# Redesigning a minibinder against a bacterial HPt domain, one candidate at a time

The target is an HPt domain-containing protein from Bacteroidota; HPt domains typically pass phosphoryl groups along bacterial signaling relays. Every structure and every binding effect described here was calculated, and none was measured.

Target sequence: MTPTSHHIDLTYLKNMSGENNELIIEMINIYKAQIPEFIEIMKKGVDDTDWEALASIAHKAKSSVAIMGISYLSEALKEMEVRAKAKTDLETIIMYVADFERICLQSIVELDEAVKNLK

Starting design, a 69-residue minibinder: MEAFFDFLMNSDASTKLLRRYLKILKKQAEEIEEEYEKDEGISEEELKEIEEAYDYAYNALEEKIKKLQ

In silico complex, binder last:
């Protein structure tokens, strides 16, 4: 049995773009380009215990995952931002960063497949 | 609308992409006004709030486009 995961939901992106496939693809490409940088910033923030960097990147990344309909990460980043602003619970923040990396990298594969159906 | 606007303002979106979104915002604002004129469940207070949000987003995006040339 092969595990199947599906994290994205493109309903919001399609609705807001007026189902313009070129726009959807461009926004997907921007998202894909952001993810490695976001992961790097998050890991450095954890390594340095940089609460301000963690709060800032959680806030920024929240819109990116929300557009792709990754609702778990939208909530996880909201919780990460809250904890970072309170300068507390680094262990939970570390868990959210690990989830962010794992799920976002899987979402890129999902998005690449979805883009094939838009072309 | 908030996630879409935030994403575009916080990313390296091209001026082409930003201009496409401006057209979408304008169309959405027109649709909201039509809904109010048809009395389809939008109050005057709701319309005012929505129009102010669209004006803010539209102006911010235009300024970003202007800076990018």
């Amino acid at each position: 049995m092969t595990p199947t995961s599906h994290h994205i939901d493109l309903t919001y992106l399609k609705n807001m773009s007026g189902e313009n496939n070129e726009l959807i693809i461009e926004m997907i490409n921007i998202y894909k380009a952001q993810i490695p940088e976001f992961i790097e910033i998050m890991k450095k923030g954890v390594d340095d215990t940089d609460w301000e960097a963690l709060a800032s990147i959680a806030h920024k990344a929240k819109s990116s995952v929300a557009i792709m309909g990754i609702s778990y990460l939208s909530e996880a980043l909201k919780e990460m931002e809250v904890r970072a602003k309170a300068k507390t619970d680094l262990e939970t923040i570390i868990m959210y960063v690990a989830d962010f990396e794992r799920i976002c990298l899987q979402s890129i594969v999902e998005l690449d497949e979805a883009v094939k159906n838009l072309k | 609308m908030e996630a879409f606007f935030d994403f575009l303002m916080n990313s390296d979106a091209s001026t082409k992409l930003l201009r496409r979104y401006l057209k979408i915002l304008k169309k959405q604002a027109e649709e909201i006004e039509e809904e109010y004129e048809k009395d389809e469940g939008i109050s005057e207070e709701e319309l005012k709030e929505i129009e102010e949000a669209y004006d803010y987003a539209y102006n911010a995006l235009e300024e970003k486009i202007k800076k990018l040339q």

The starting design used its N-terminal loop and first two helices to hold the target; its third helix made no listed contact. Near the N-terminus, the backbones of binder M1 and F4 hydrogen-bonded to target Y12, and their side chains lay against target M16. Binder F7 sat among target M27, I30, S64 and I67. On helix 2, binder L17 met target L23, E26 and M27, while K16 and R20 formed salt bridges with target E22.

## 1. F4Q + L17F + Y21L

Binder F4 covered target Y12, L13, M16 and M27, and L17 lay against L23, E26 and M27. Y21 only skimmed target M16. With all three mutations, predicted affinity decreased, and the current lead stayed the starting design. The model found no dependable placement for this candidate, so there were no new contacts to read. Swapping greasy F4 for a polar amide may have weakened that patch, though the three changes can't be separated.

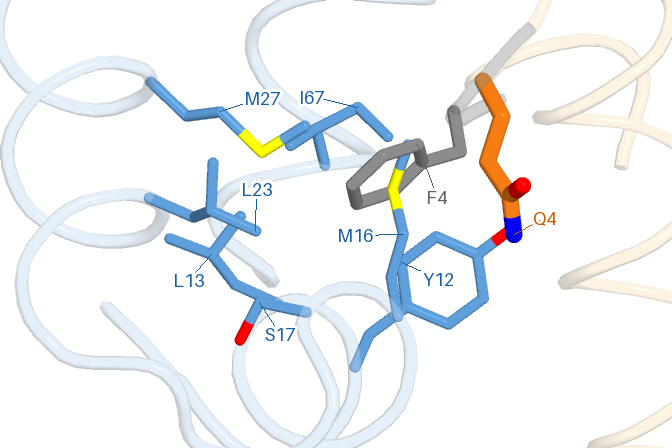
Close-up of F4Q near target Y12, M16 and M27, with the old side chain in gray, the new one in orange and the target's residues in blue. Here and below, any dashes link polar atoms that lie close in one sampled model; the text follows the consensus of the predictions, so the two can differ.

## 2. D6L + L17F + R20P

D6, on helix 1, came only near target S63. L17 filled the same hydrophobic spot as before, and R20 paired its charge with target E22 while resting on L23. This candidate's predicted affinity also decreased, and none of its mutations was kept. Its pose was again unreliable. One plausible cause is proline at position 20, which removes the positive charge and tends to disrupt a helix.

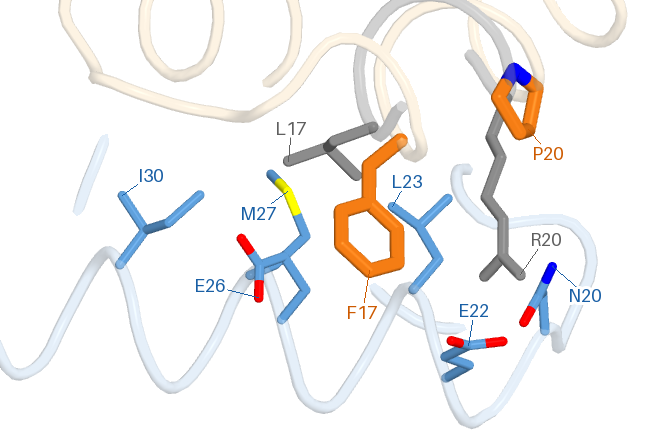
Close-up of L17F and R20P near target E22, L23, E26 and M27.

## 3. L8T + K16Q + L17F

L8 touched target M27, K16 held a salt bridge with target E22, and L17 kept its contacts with L23, E26 and M27. Predicted affinity decreased once more, leaving the current lead unchanged. The candidate could not be placed with confidence. Threonine is smaller and more polar than leucine, and glutamine carries no charge, so both the greasy contact and the ionic one may have suffered.

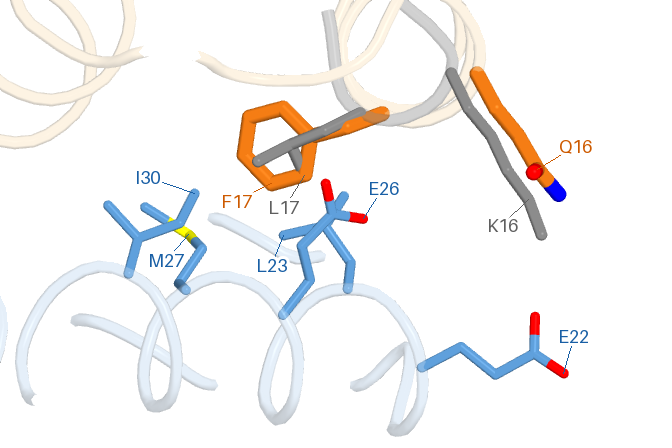
Close-up of K16Q and L17F near target E22, L23, E26 and M27.

## 4. F4Y + F7S + A13Y

Here the mutations fell on two large aromatic contacts and one small loop residue: F4 at target Y12 and M16, F7 among M27, I30, S64 and I67, and A13, which only grazed I30. The result was a decrease in predicted affinity, so the lead stood. No trustworthy pose emerged. Serine at position 7 would leave much of a hydrophobic pocket unfilled, which is a likely contributor but not an isolated one.

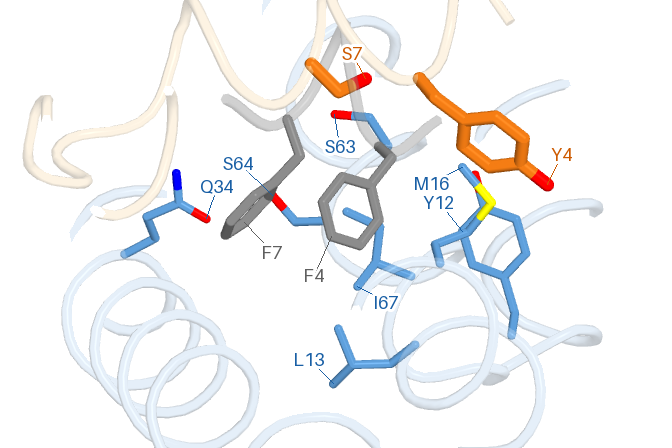
F4Y and F7S laid onto the earlier design's pose, near target Y12, M16, S64 and I67.

## 5. F4A + S11P + K16I

F4 was again the large residue over target Y12, L13, M16 and M27. S11, in the loop, passed close to target I30 and Q34, and K16 paired with E22. Predicted affinity decreased for this candidate, and the current lead was retained. The interface was not confidently modelled. Alanine is far smaller than phenylalanine, so lost hydrophobic cover is a reasonable suspicion.

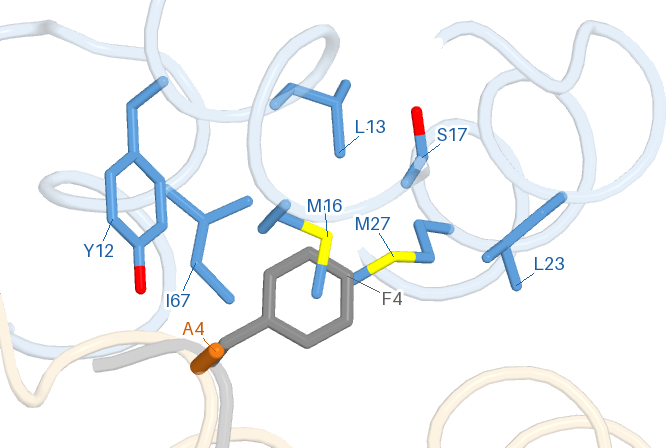
Close-up of F4A near target Y12, L13, M16 and M27.

## 6. M1L + D6K + L17A

M1 contributed its backbone hydrogen bond to target Y12 and a side-chain contact with M16; D6 hovered near S63; L17 touched L23, E26 and M27. This time predicted affinity was essentially unchanged, and the mutations were not carried forward. L1 repeated M1's contacts, K6 came near target H59 and S63, and A17 kept only E26. The K16 salt bridge disappeared, while binder S14 gained a backbone hydrogen bond to E26 and R20 reached N20. Those gains may have offset the smaller side chain at 17.

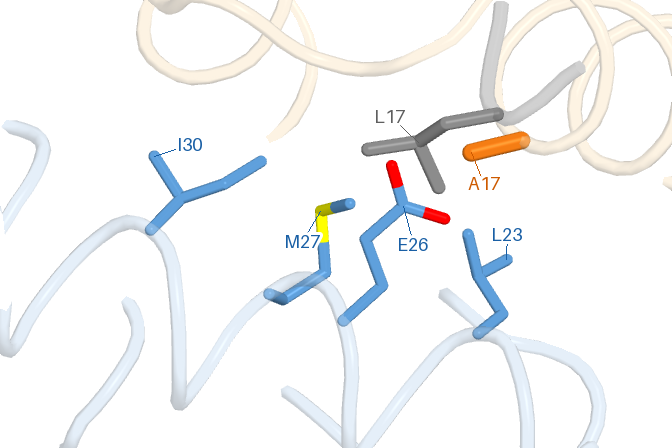
Close-up of L17A near target L23, E26, M27 and I30.

## 7. F4Y + L17F + R20K

These mutations returned to F4 over target Y12, L13, M16 and M27, L17 against L23, E26 and M27, and R20 at E22 and L23. Predicted affinity stayed about level, so the starting design remained the lead. Y4 preserved the old contacts and added a hydrogen bond to target S17. F17 met the same three residues, and K20 kept the salt bridge with E22. S14 and K16 lost their polar contacts with E26 and E22. The replacements are similar in size or charge to the originals, which probably explains the small effect.

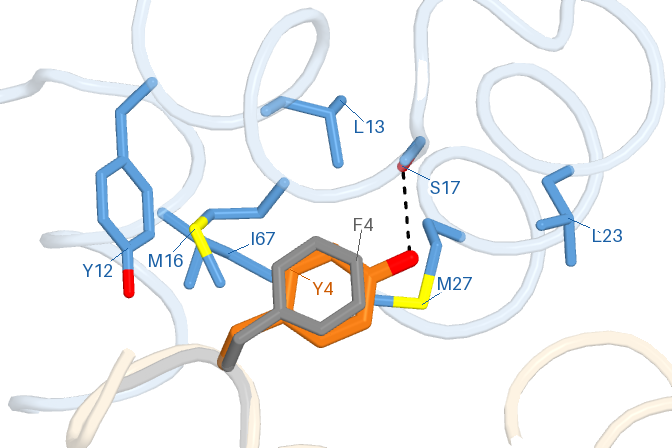
Close-up of F4Y near target Y12, M16, S17 and M27.

## 8. A13M + R20N + Q28M

A13 and Q28 were both marginal, near target I30 and M16 respectively, whereas R20 held E22 and L23. Predicted affinity barely moved, and the lead was kept. M13 now rested firmly on I30, but N20 had no steady contact with the target, and M28 stayed peripheral. Binder Y21 gained a side-chain hydrogen bond to the backbone of M16 and a contact with L23, while N10 and S14 lost theirs with K60 and E26. Asparagine is short and uncharged, so it probably could not replace arginine's pairing with E22.

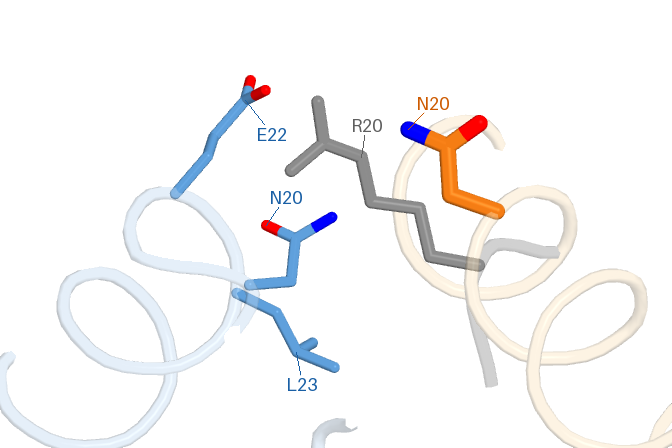
Close-up of R20N near target N20, E22 and L23.

## 9. F4H + F7L + Q28K

F4 and F7 supplied the two aromatic contacts of helix 1, at target Y12 and M16 and at M27, I30, S64 and I67. Q28 only approached M16. Predicted affinity decreased, and nothing was adopted. The model did not settle on an interface. Histidine is more polar than phenylalanine, which may suit the greasy surface around M16 and M27 poorly.

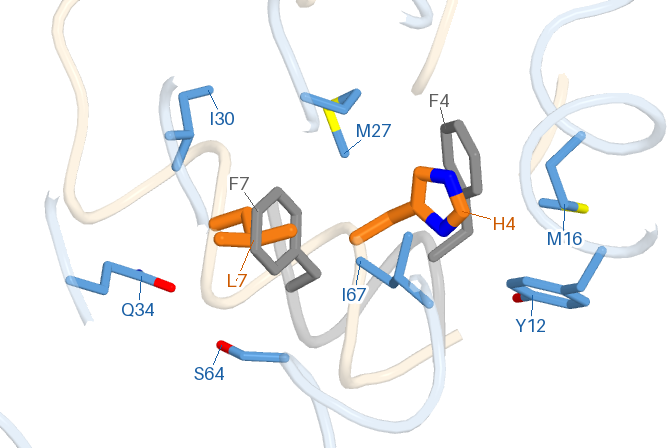
Close-up of F4H and F7L near target Y12, M16, M27, S64 and I67.

## 10. F4W + D6G + F7Q

The same two phenylalanines changed again, alongside D6, which sat loosely near target S63. Predicted affinity decreased for this candidate too, and the lead did not change. No reliable pose was available to show where W4 or Q7 went. Glutamine offers a polar group where F7 had lain against target M27, I30 and I67, a probable mismatch.

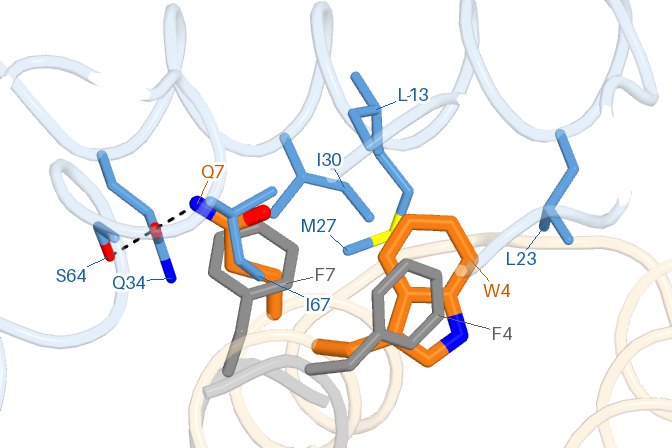
Close-up of F4W and F7Q near target L13, M27, I30, S64 and I67.

## 11. M1L + F4M + T15A

M1 and F4 both hydrogen-bonded to target Y12 through their backbones and covered M16, with F4 also reaching L13 and M27. T15 had no steady contact with the target. Predicted affinity increased by a large margin, and all three mutations entered the current lead. Both backbone hydrogen bonds remained. M4 lay on Y12, M16 and M27, but L1 no longer touched M16, and S14 and K16 lost their polar contacts. Binder Q28 gained a hydrogen bond to the backbone of N15. These contacts don't account for so large a gain.

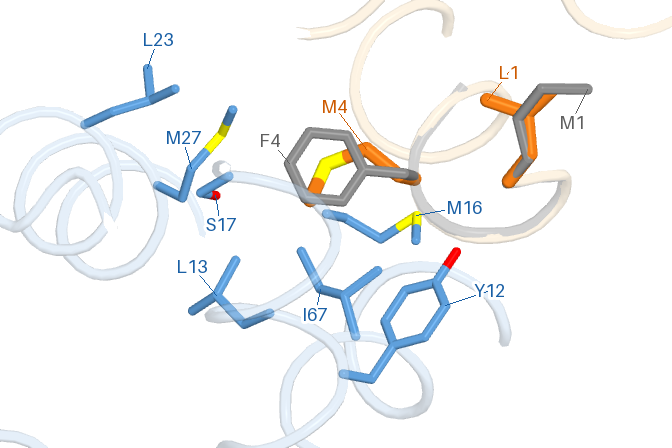
Close-up of M1L and F4M near target Y12, L13, M16 and M27.

## 12. N10F + A13V + Q28L

In the new lead, N10 lay on target K60, A13 skimmed I30, and Q28 hydrogen-bonded to the backbone of N15. Predicted affinity increased again, and the trio was adopted. F10 covered both H59 and K60, V13 settled on I30, and L28 traded its hydrogen bond for contact with M16. S11 gained a hydrogen bond to Q34, and Y21 gained one to the backbone of M16 as well as contact with its side chain. M4 gave up M27. Added hydrophobic surface at all three positions is the likeliest common thread.

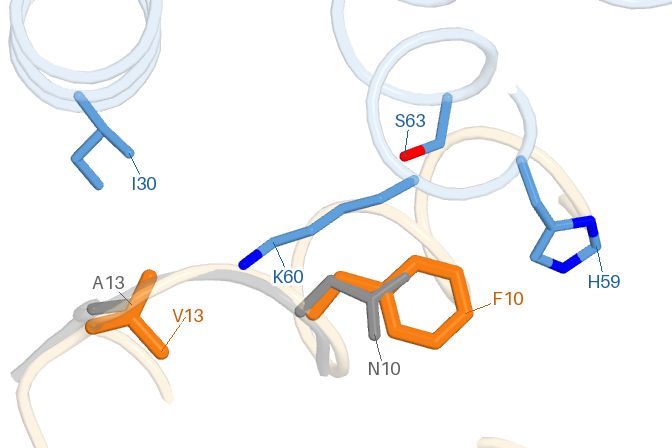
Close-up of N10F and A13V near target I30, H59, K60 and S63.

## 13. A3G + D6L + F7H

A3 rested on target Y12, D6 stayed near S63, and F7 remained among M27, I30, S64 and I67. Predicted affinity decreased sharply, so the current lead was untouched. The candidate had no dependable pose. Histidine's polarity may fit poorly where F7 met hydrophobic side chains, although A3G also removed a small contact and could share the cost.

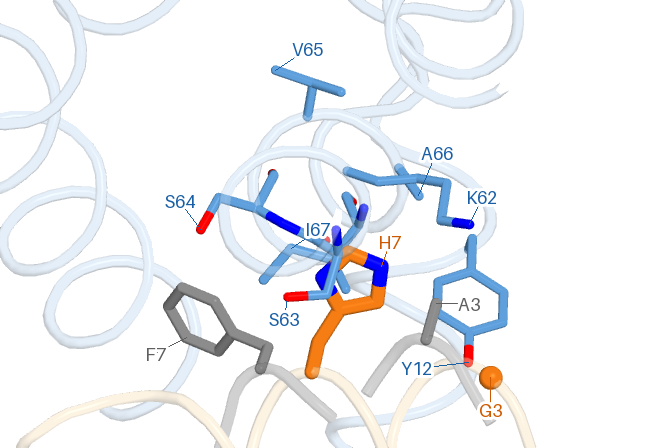
A3G and F7H laid onto the earlier design's pose, near target Y12, S63, S64 and I67.

## 14. F5L + G41S + L47Y

None of these three residues touched the target: F5 is on helix 1, G41 in a loop and L47 on helix 3. Predicted affinity increased, and the mutations joined the lead. The new residues made no target contact either; the one listed gain was Y21 reaching L23. The interface therefore does not explain the improvement. An effect on the binder's own folding is possible but unproven.

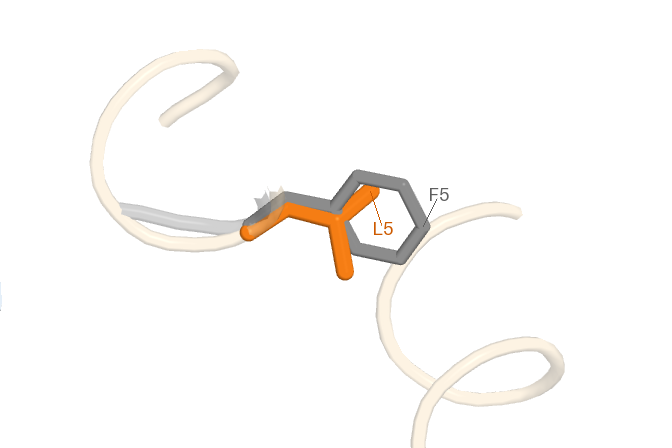
Close-up of F5L, with no target residue close enough to be drawn.

## 15. L1K + L8P + S11D

L1 combined a backbone hydrogen bond to target Y12 with contact against M16. L8 lay on M27, and S11 hydrogen-bonded to Q34. Predicted affinity fell heavily, and the lead held. No confident interface was recovered. Proline within helix 1 is a likely source of trouble because it tends to break helices, but the charges introduced at 1 and 11 can't be excluded.

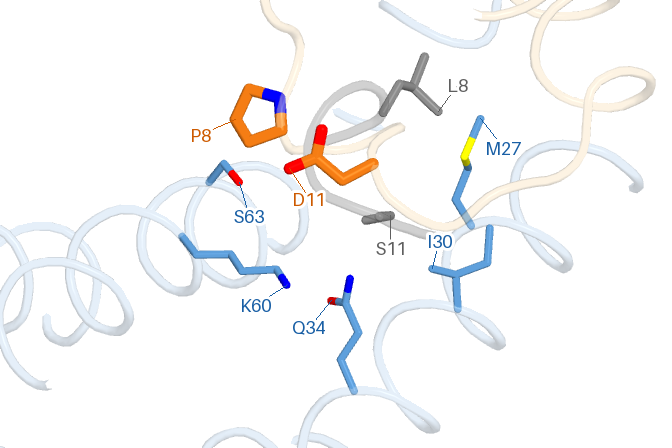
L8P and S11D laid onto the earlier design's pose, near target M27, I30, Q34 and K60.

## 16. L1F + S11T + L28R

L1 and S11 held the contacts just described, and L28 lay against target M16. Predicted affinity again dropped by a large amount, and no mutation was kept. This pose could be read: F1 and T11 reproduced the old contacts, and R28 formed hydrogen bonds to N15, including its backbone. M4 regained M27 and R20 bonded to N20, but F7 and L8 lost M27, and Y21 lost its hydrogen bond to M16. A charged arginine replacing greasy leucine beside M16 may be part of the cause.

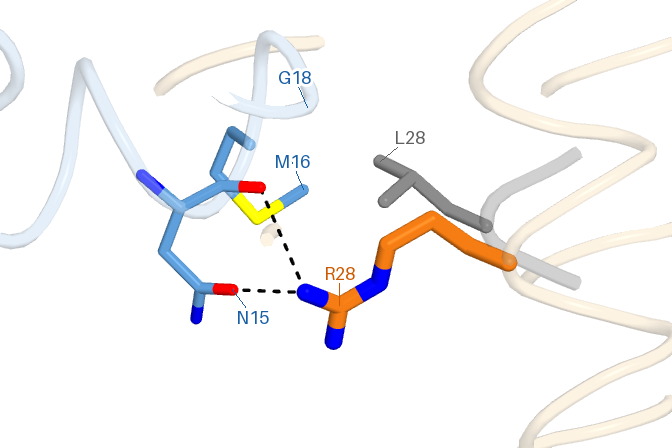
Close-up of L28R near target N15, M16 and G18.

## 17. F10M + S11T + I24Q

F10 covered target H59 and K60, S11 bonded to Q34, and I24 lay on S17. Predicted affinity decreased, leaving the lead in place. M10 and T11 preserved their predecessors' contacts, while Q24 touched S17, G18 and L23. R20 gained L23 as Y21 lost it. More contacts did not mean a better prediction here; glutamine's polar end may simply be a poor partner for L23.

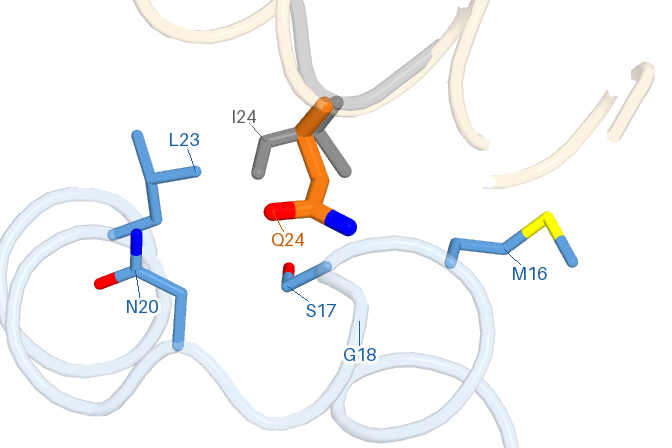
Close-up of I24Q near target M16, S17, G18 and L23.

## 18. L1V + I24V + E51M

L1 still served target Y12 and M16, I24 touched S17, and E51, on helix 3, had no steady target contact. Predicted affinity increased, and all three mutations were carried forward. V1 reproduced L1's contacts, V24 met both S17 and L23, and M51 remained off the target. R20 gained L23, Y21 exchanged L23 for M27, and binder Y54 reached M16. Valine's compact, greasy side chain probably suits the spot beside L23, though its share of the gain is unknown.

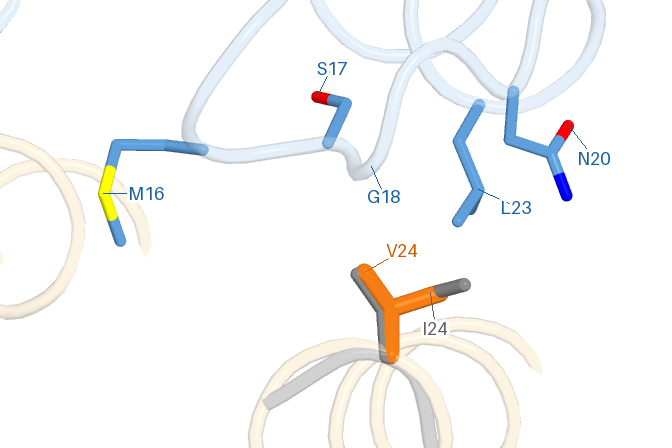
Close-up of I24V near target M16, S17, G18 and L23.

## 19. D6N + F10W + L17R

D6 sat near target S63, F10 covered H59 and K60, and L17 now touched only E26. Predicted affinity decreased greatly, and the lead stood. N6 and W10 kept the old contacts, but R17 merely approached E26. R20 gained contact with E22, while V13 lost I30 and Y21 lost M16 and M27. Those lost hydrophobic contacts may have outweighed any charge attraction.

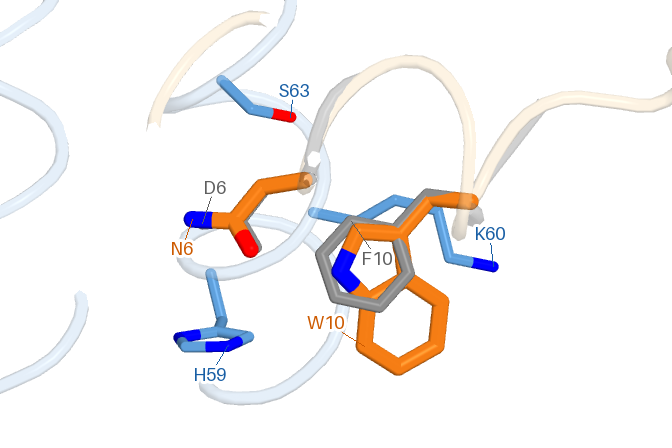
Close-up of D6N and F10W near target H59, K60 and S63.

## The final design

The best design was the lead from trial 18, with a large predicted gain in affinity over the start and a confidently modelled interface. It carries M1V + F4M + F5L + N10F + A13V + T15A + I24V + Q28L + G41S + L47Y + E51M.

Final sequence: VEAMLDFLMFSDVSAKLLRRYLKVLKKLAEEIEEEYEKDESISEEEYKEIMEAYDYAYNALEEKIKKLQ

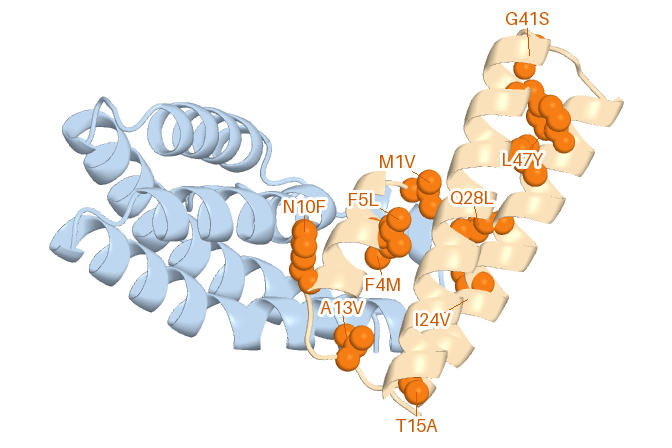
The whole final complex, with the target in pale blue, the binder in pale orange and the side chains that differ from the start as orange spheres.

## What this target wants from a binder

The predictions favor a mostly hydrophobic interface with a few well-placed polar contacts. Around target Y12 and M16, they favor small or medium greasy residues at binder positions 1 and 4, here V1 and M4, whose backbones also bond to Y12. Tyrosine at 4 was tolerated in one combination but not another; glutamine, alanine, histidine and tryptophan appeared only in weaker candidates.

F7 is best left alone: serine, leucine, glutamine and histidine all coincided with losses, though never by themselves. It fills the surface formed by target M27, I30, S64 and I67, with L8 alongside on M27. F10 suits H59 and K60; methionine and tryptophan kept those contacts, yet their candidates fared worse. V13 adds greasy cover on I30, and S11 can bond to Q34.

On helix 2, a positive charge at 20 suits target E22 and, in the final design, E26. Lysine was a workable substitute, and even asparagine cost little in its one combination. V24 fits S17 and L23 better than glutamine appeared to, and L28 looks preferable to arginine beside M16. Position 17 tolerated alanine, and phenylalanine once, but arginine came with a large loss. The K16 salt bridge seems dispensable, since it was absent from much stronger predicted designs.

The predictions advise against proline in the contacting helices and polar replacements in the greasy patches. Because mutations always came in threes, these remain leanings about positions, not proven single effects. Some gains, notably at trials 11 and 14, have no explanation in the contacts at all.